The target is a sigma factor-like helix-turn-helix DNA-binding protein from Bacillaceae.

Target sequence: MGAVSIDIAANGRRLESAFPLHTVEGVESFLEKLVSLEELKYTAGDYDVTIWLVDFYEALYEAKLSQAEKKIVYFLYFEGYRQKDLTEMFGYHKNTVNTLKKRAILKLAKYYDEIRQLEVNF

Starting minibinder sequence: QEELREFIRAAFPFIRRLLRTFPPGNPPVFRLVREMLFLLGLVMIFEEEDEEEEEEDEEEIEELEEEEEEEEEEQ

Predicted starting complex, target first:
């Protein structure tokens, strides 16, 4: 019981250190690594990565992204499409795709920042 | 619609419980969780919006597309 709790806390601190998800840069960096993280299948790192993915999927659902924003993030980062592929798929201008991506990333960073501040300001 | 939202929210603690139940490095469990996360992503993408949310999304896209067209015409 205690060893498991300690491991969970240590894993949480490592995610925050590697990906400061309360910032736009941290969320974007995590998203860019997401496809590579999905490919890690055989080591103890898979457990940590899988926990982080579960937490991130929950954040995607709770961050109040618009449906268009969810679709852009999903196809860019979970399916690995390029922005230019999405302009063709949805018939959008490439700047529209990029703007939706940026809006989604900002909402995710704000979500994590709100959670972080709640933990600090009890 | 409400049943789908309840399913999505219940999926997270269920997945976490699976990971706690099985030791790290169990490939069938990790594969199952990865497949469940992929399906969960699809469910979230295709979750039906109410009419107000759908209209807001359509207006957002229209505004962005109009802005991009205007910028191209200025060149």
């Amino acid at each position: 019981m205690g060893a498991v709790s300690i491991d969970i806390a240590a894993n949480g601190r490592r995610l925050e250190s590697a990906f400061p998800l309360h910032t736009v840069e941290g969320v974007e960096s995590f998203l860019e690594k997401l496809v590579s993280l999905e490919e890690l299948k055989y080591t103890a790192g898979d457990y940590d990565v899988t926990i982080w993915l579960v937490d991130f999927y929950e954040a995607l659902y709770e961050a109040k992204l618009s449906q268009a924003e969810k679709k852009i993030v999903y196809f860019l980062y979970f399916e690995g499409y390029r922005q230019k592929d999405l302009t063709e798929m949805f018939g959008y201008h490439k700047n529209t795709v990029n703007t939706l991506k940026k809006r989604a990333i900002l909402k995710l960073a704000k979500y994590y920042d709100e959670i972080r501040q709640l933990e600090v300001n009890f | 619609q409400e049943e789908l939202r309840e399913f999505i929210r219940a999926a997270f603690p269920f997945i976490r419980r699976l990971l706690r139940t099985f030791p790290p490095g169990n490939p069938p469990v990790f594969r199952l969780v990865r497949e469940m996360l992929f399906l969960l992503g699809l469910v979230m993408i295709f979750e039906e919006e109410d009419e107000e949310e759908e209209e807001e999304d359509e207006e957002e896209i229209e505004e962005l597309e109009e802005e991009e067209e205007e910028e191209e015409e200025e060149q």

All structures and binding outcomes here are predictions from modeled complexes, and none has been measured.

If p.Ile8Gly/p.Leu42Phe is made in the starting design, our first baseline, the binder is predicted to bind the target worse. Binder Ile8, in helix 1, rests against target Tyr61, and binder Leu42, in helix 2, against target Tyr74. Glycine removes a side chain and can loosen a helix, while phenylalanine needs more room. The mutant cannot be placed reliably on the target, so either could be responsible.

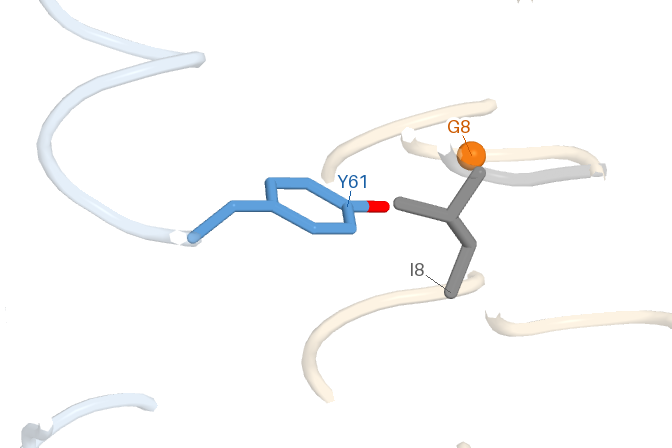
Close-up of p.Ile8Gly beside target Tyr61, with the old side chain in gray, the new in orange and target residues in blue. The close-ups each come from a single predicted structure, whose polar contacts are dashed; the text follows the consensus of the predictions, so the two can differ.

The p.Leu19Ile/p.Phe30Leu/p.Met44Ile variant is predicted to bind better and becomes the baseline. In helix 1, Ile19 keeps target Thr50 and trades Ile51 for Tyr47. In helix 2, Leu30 holds target Tyr47 but releases Asp46, while Ile44 stays on target Tyr61 and adds a backbone hydrogen bond to Lys70. Binder Arg34 also gains a hydrogen bond to target Thr50. All three positions remain hydrophobic, so a better fit of shapes may explain the gain.

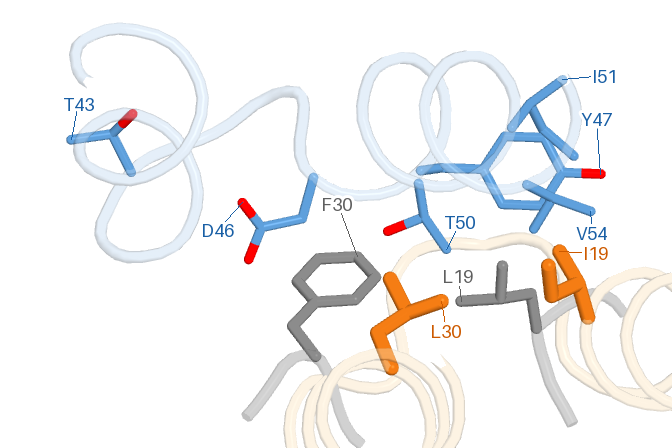
p.Leu19Ile and p.Phe30Leu with target Asp46, Tyr47, Thr50 and Ile51.

The modeled interface of p.Arg9Tyr/p.Phe12Ile is likely worse than the baseline's. In helix 1, Tyr9 still lies against target Tyr61 but, being uncharged, cannot keep arginine's salt bridge to Glu62. Ile12 retains target Glu58 and loses Tyr57, which the larger phenylalanine reaches. Both the missing charge pair and the missing ring contact are plausible costs.

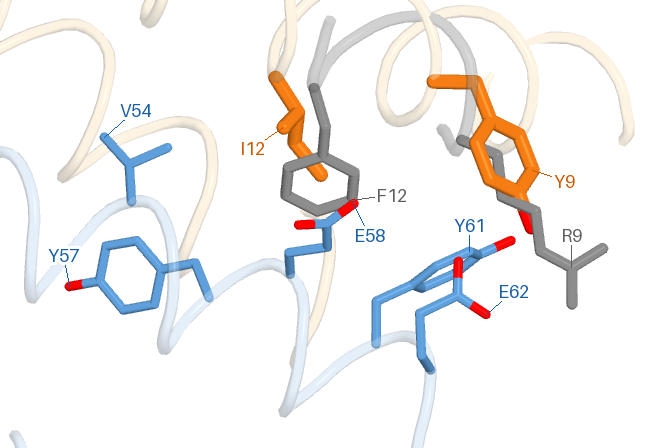
p.Arg9Tyr and p.Phe12Ile with target Tyr57, Glu58, Tyr61 and Glu62.

With p.Ile8Asp/p.Phe46Leu/p.Glu49Leu, the binder is expected to bind far worse, and no dependable complex emerges. In the baseline, Ile8 contacts target Tyr61, Phe46 in helix 2 covers target Lys71 and Tyr74, and the loop residue Glu49 touches target Gln67. The mutations put a charge beside an aromatic ring, shrink a hydrophobic contact and make a polar loop position greasy. Their separate effects are unknown.

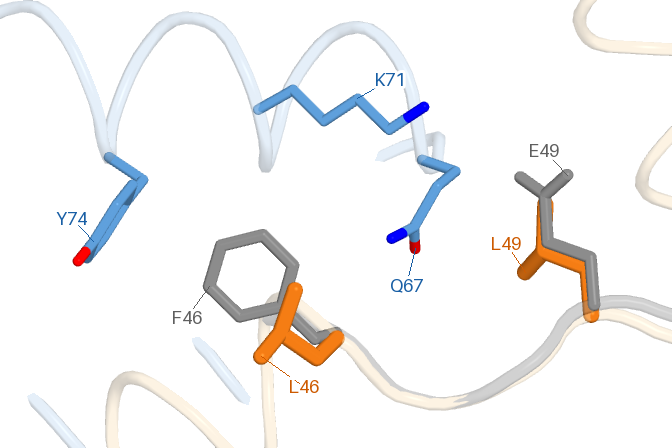
p.Phe46Leu and p.Glu49Leu with target Gln67, Lys71 and Tyr74.

The p.Leu42Ile/p.Ile44Val/p.Leu64Val variant binds worse in the prediction, again without a trustworthy placement. Baseline Leu42 and Ile44 meet target Tyr74 and Tyr61 respectively, and Leu64, in helix 3, sits among target Thr96, Thr99 and Leu100. Each valine is one carbon smaller than the residue it replaces, and isoleucine branches closer to the backbone than leucine. Even conservative swaps may leave gaps when combined.

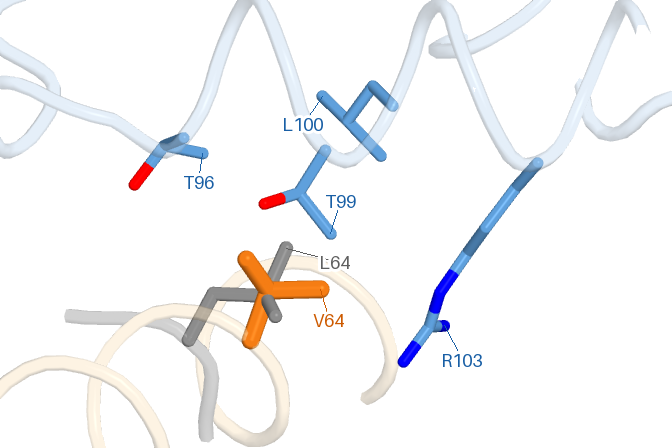
p.Leu64Val with target Thr96, Thr99, Leu100 and Arg103.

The predicted interface for p.Ile8Met/p.Ile45Asp is far worse than the baseline's, and the binder's position is uncertain. Methionine keeps position 8 hydrophobic, though more flexible, where isoleucine meets target Tyr61. Binder Ile45, in helix 2, nestles against target Leu60, Lys70 and Tyr74. Burying aspartate there would strip water from a charged group, making it the likelier culprit, though it is not tested alone.

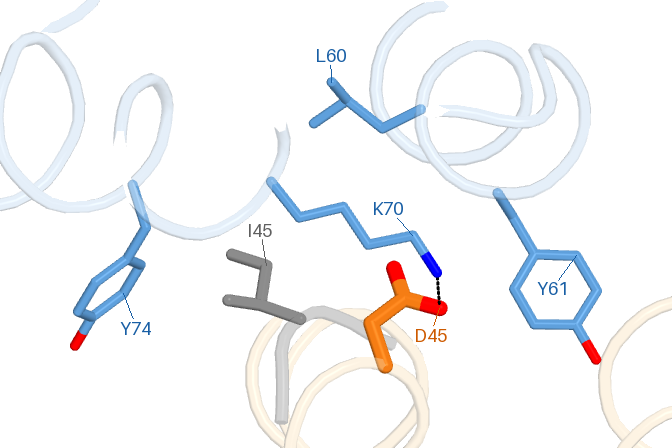
p.Ile45Asp with target Leu60, Tyr61, Lys70 and Tyr74.

If p.Ile45Leu/p.Leu64Glu is introduced, predicted binding is worse. Leu45 keeps isoleucine's partners and also reaches target Phe78. Glu64, however, touches only target Thr99, giving up Thr96 and Leu100, and binder Glu60 loses its hydrogen bond to target Ser66. A carboxylate probably suits this partly nonpolar patch poorly, and the extra contact at position 45 does not rescue the pair.

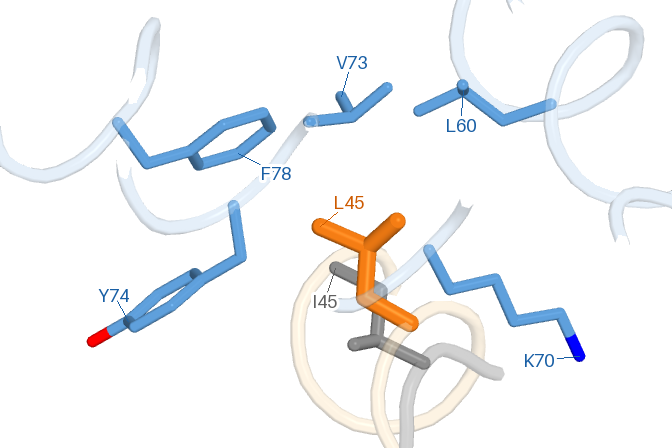
p.Ile45Leu with target Leu60, Lys70, Tyr74 and Phe78.

The p.Arg16Lys/p.Leu30Ser/p.Glu65Asp variant is computed to bind worse. Arg16, in helix 1, forms salt bridges with target Asp55 and Glu58, whereas lysine, with its smaller charged tip, keeps only the one to Asp55. Ser30 no longer holds target Tyr47. In helix 3, the shorter Asp65 retains hydrogen bonds to the target's His93 backbone and Thr96 but loses Tyr92. Each mutation gives something up, so the cost may be shared.

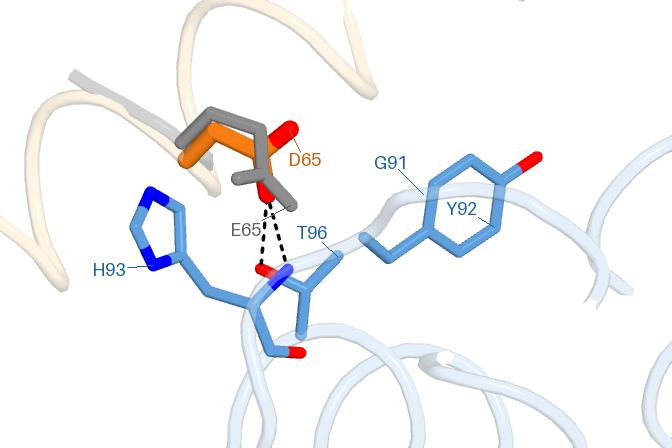
p.Glu65Asp with target Gly91, Tyr92, His93 and Thr96.

For p.Ile44Met/p.Glu68Asn, the modeled interface is about as good as the baseline's, which stays in place. Met44 keeps target Tyr61 and adds Leu60, but the backbone hydrogen bond to Lys70 disappears. In helix 3, Asn68 still lies against target His93 and Asn95, moving its hydrogen bond from Asn95 to Thr96. These exchanges appear to balance.

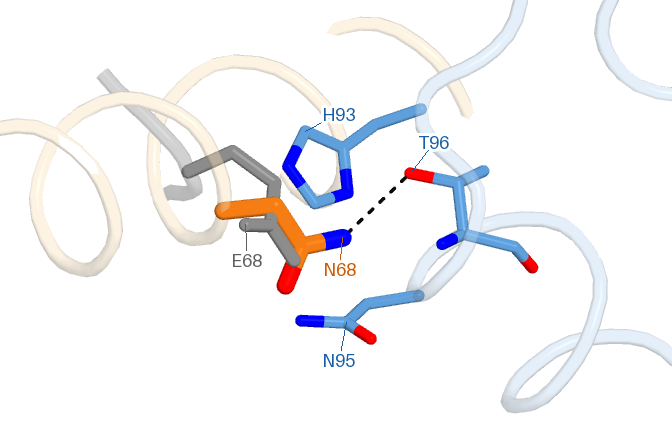
p.Glu68Asn with target His93, Asn95 and Thr96.

Making p.Phe12Leu/p.Arg16Lys/p.Glu49Asn is predicted to leave binding far worse, with no convincing complex. Baseline Phe12 and Arg16 lie one helical turn apart and together cover target Val54, Asp55, Tyr57 and Glu58. Removing the ring and the forked charged group together may undermine this patch, although the loop change at Glu49, beside target Gln67, could also contribute.

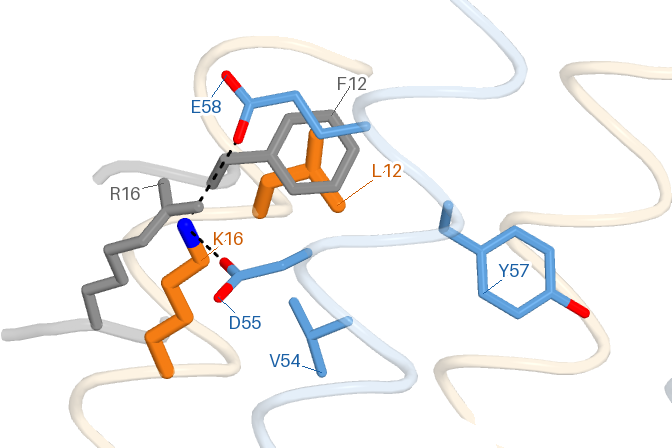
p.Arg16Lys and p.Phe12Leu with target Val54, Asp55, Tyr57 and Glu58.

The p.Arg16Leu/p.Arg34Thr variant is expected to bind far worse and finds no reliable position. Leucine cannot replace Arg16's salt bridges to target Asp55 and Glu58. Threonine is probably too short to stand in for Arg34, which extends from helix 2 to touch target Lys41 and hydrogen bond with Thr50. The binder, already very acidic, also loses two positive charges facing a target surface that includes acidic residues.

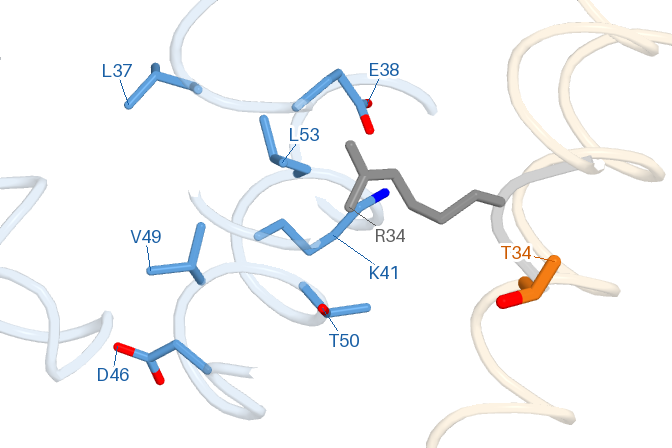
p.Arg34Thr with target Glu38, Lys41, Asp46, Thr50 and Leu53.

The interface of p.Gly41Leu/p.Glu65Gln is predicted to be better, and this mutant becomes the baseline. Gly41, in helix 2, only grazes target Tyr57, whereas leucine packs against Tyr57, Tyr74 and Phe78, apparently filling a vacancy among aromatic rings. Gln65 keeps glutamate's length and its hydrogen bonds to the target's His93 backbone and Thr96, adding one to the Gly91 backbone. Filling that vacancy is an attractive explanation, but either mutation may help.

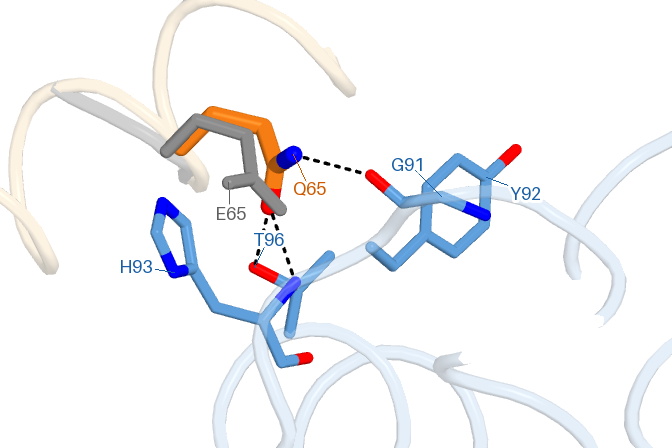
p.Glu65Gln with target Gly91, Tyr92, His93 and Thr96.

If the binder carries p.Phe12Tyr/p.Glu68Gln, it is predicted to bind worse. Tyr12 keeps target Tyr57 and Glu58 but loses Tyr61, which phenylalanine reaches in the current baseline. Gln68 preserves glutamate's contacts with target His93 and Asn95, and binder Phe46 slips off target Phe75. The added hydroxyl may fit poorly, or the charge at position 68 may matter; these modest contact changes do not settle it.

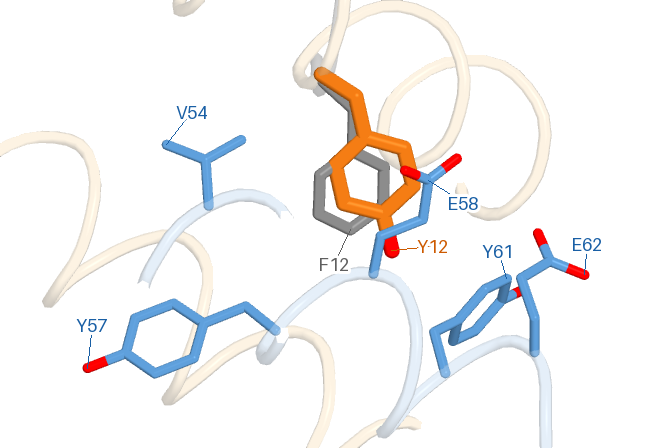
p.Phe12Tyr with target Tyr57, Glu58 and Tyr61.

The p.Arg31Ala/p.Ile45Val variant binds about as well in the model and is not carried forward. Ala31, in helix 2, gives up arginine's contact with target Tyr42. Val45 reproduces isoleucine's packing against target Lys70, Lys71 and Tyr74 and its backbone hydrogen bond to Gln67. The Tyr42 contact seems dispensable, and a smaller branched side chain appears sufficient at position 45.

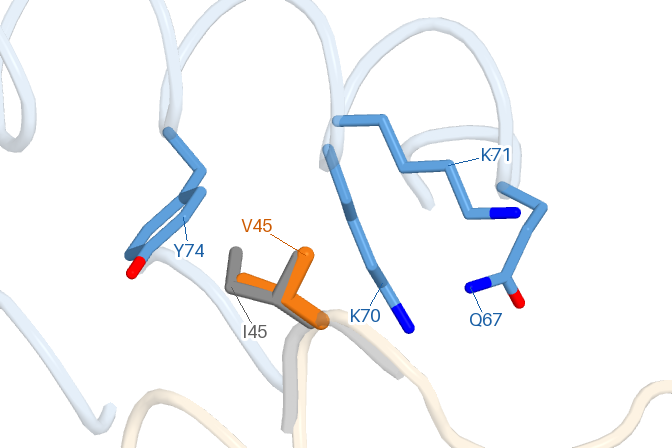
p.Ile45Val with target Gln67, Lys70, Lys71 and Tyr74.

The computed interface for p.Glu48Pro/p.Leu64Ile is better, making it the new baseline. Neither glutamate nor proline at loop position 48 has a lasting target contact, and Ile64 meets the same target residues as leucine: Thr96, Thr99, Leu100 and Arg103. Direct contacts therefore do not explain the gain. Proline may stiffen the loop, or isoleucine may seat helix 3 differently. Elsewhere, binder Glu47, Glu60 and Glu68 gain hydrogen bonds to target Tyr61, Ser66 and the Lys94 backbone, respectively.

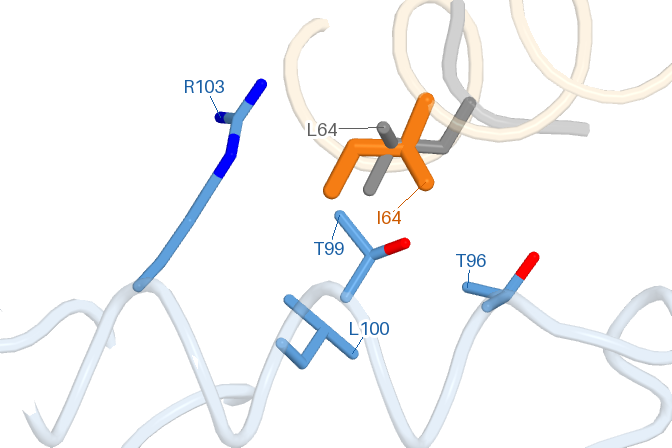
p.Leu64Ile with target Thr96, Thr99, Leu100 and Arg103.

With p.Arg9Phe/p.Leu37Phe/p.Ile64Val, predicted binding is far worse. Phe9 touches target Tyr61 and Glu62 but forms no salt bridge, and Val64 falls short of target Leu100 and Arg103. In helix 2, Phe37 adds target Lys41, Thr50 and Leu53 to leucine's partners, Val54 and Tyr57. Touching more need not mean fitting better: the ring may crowd the interface, as binder Leu42 loses target Tyr74 and binder Ile61 loses target Leu100.

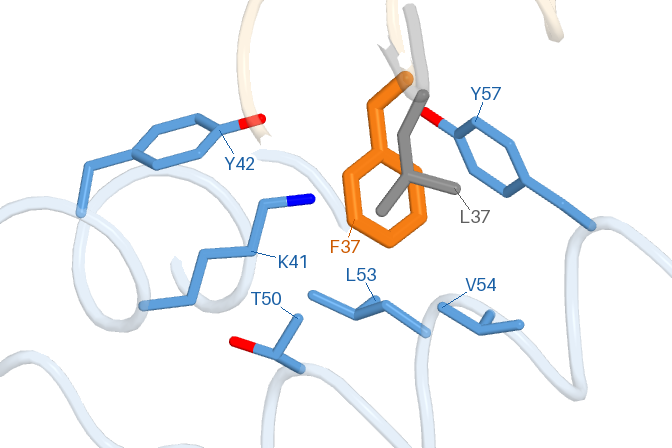
p.Leu37Phe with target Lys41, Thr50, Leu53, Val54 and Tyr57.

The p.Ile19Leu/p.Asp57Ser variant is expected to bind about as well, so the baseline stands. Leu19 keeps target Tyr47 and Thr50 and adds a backbone hydrogen bond to Tyr47. Ser57, in helix 3, loses aspartate's hydrogen bond to the target's Gln67 backbone and only brushes that region. Either the changes offset each other or neither matters much.

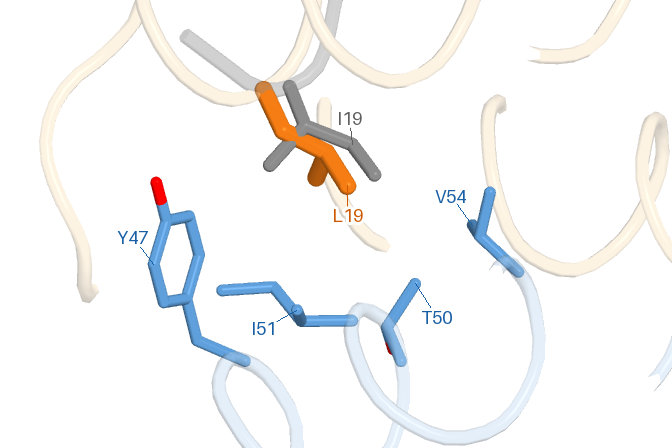
p.Ile19Leu with target Tyr47, Thr50, Ile51 and Val54.

The modeled interface of p.Arg9Ala/p.Leu41Thr/p.Phe46Asp is far worse than the baseline's. Ala9 loses both target Tyr61 and the salt bridge to Glu62. Thr41 makes only glancing contact with target Tyr57, Tyr74 and Phe78, and Asp46 abandons target Lys71, Tyr74 and Phe75. Small polar side chains probably leave this aromatic surface uncovered, compounding the loss in helix 1.

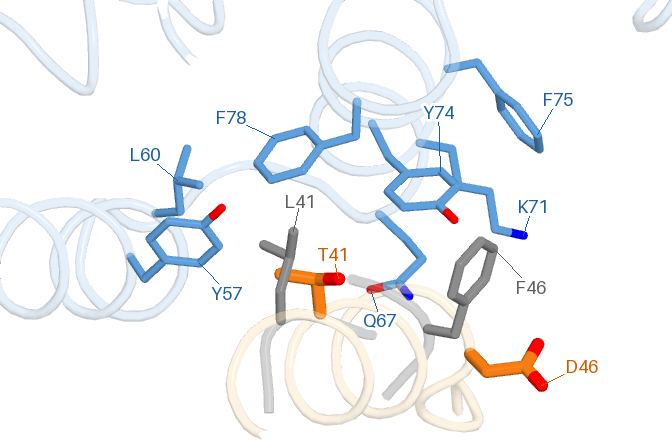
p.Leu41Thr and p.Phe46Asp with target Tyr57, Lys71, Tyr74, Phe75 and Phe78.

If p.Ile45Val/p.Glu60Gln is made, the binder is predicted to bind better, and both mutations are kept. Val45 holds target Lys71 and Tyr74 while losing Lys70 and the backbone bond to Gln67. In helix 3, Glu60 forms a salt bridge with target Arg103 but sits near the like-charged target Glu69. Gln60 gives up that bridge, keeps the hydrogen bond to target Ser66 and gains one to Glu69. Since valine appeared in an earlier neutral mutant, relief of repulsion is the likelier explanation, though unproven.

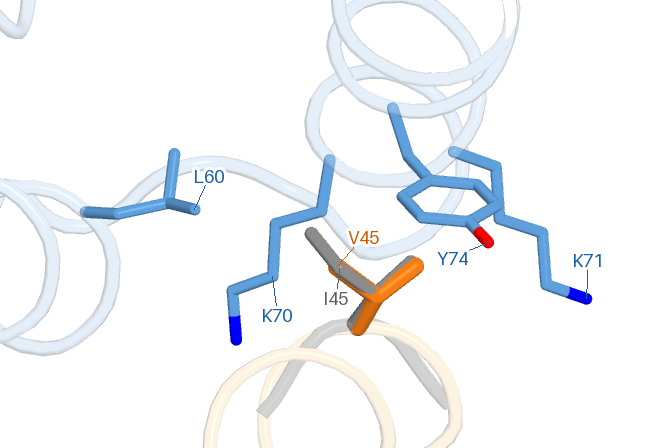
p.Ile45Val with target Leu60, Lys70, Lys71 and Tyr74.

This last mutant is the best design overall, with a confidently modeled interface and far better predicted binding than the start. It carries p.Leu19Ile/p.Phe30Leu/p.Gly41Leu/p.Met44Ile/p.Ile45Val/p.Glu48Pro/p.Glu60Gln/p.Leu64Ile/p.Glu65Gln.

Final sequence: QEELREFIRAAFPFIRRLIRTFPPGNPPVLRLVREMLFLLLLVIVFEPEDEEEEEEDEEQIEEIQEEEEEEEEEQ

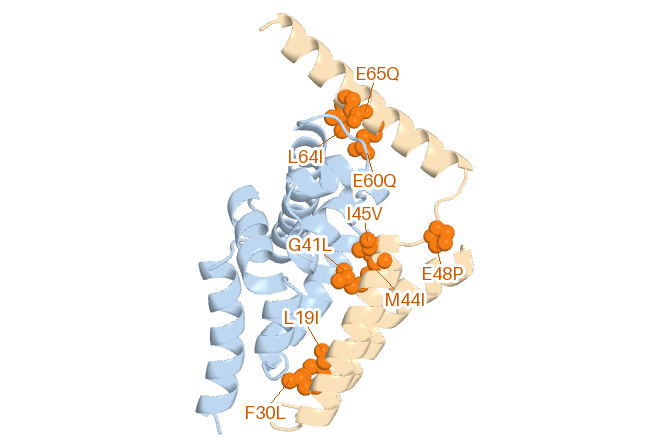
The final complex, with the target in pale blue, the binder in pale orange and side chains that differ from the start as orange spheres.

The predictions favor a binder that covers the target's aromatic surface of Tyr57, Tyr61, Tyr74, Phe75 and Phe78 with hydrophobic side chains: Ile8, Phe12, Leu37, Leu41, Leu42, Ile44, Val45 and Phe46. Binder positions 19 and 30 suit aliphatic residues against target Tyr47 and Thr50. Around these patches, the models favor binder Arg9 opposite target Glu62, Arg16 opposite Asp55 and Glu58, and Arg34 reaching Thr50.

In helix 3, they favor isoleucine at position 64 against target Leu100, neutral glutamine at 60 beside target Glu69, and polar side chains at 65 and 68 that hydrogen bond around target His93 to Thr96. Proline at loop position 48 accompanies a predicted gain without steadily touching the target.

Because every mutant combines mutations, the warnings apply to patterns more than to single residues. The predictions disfavor acidic side chains at binder positions 8, 45, 46 and 64, valine at 64, extra bulk at 37, and replacement of Phe12 or of the arginines at 9, 16 and 34.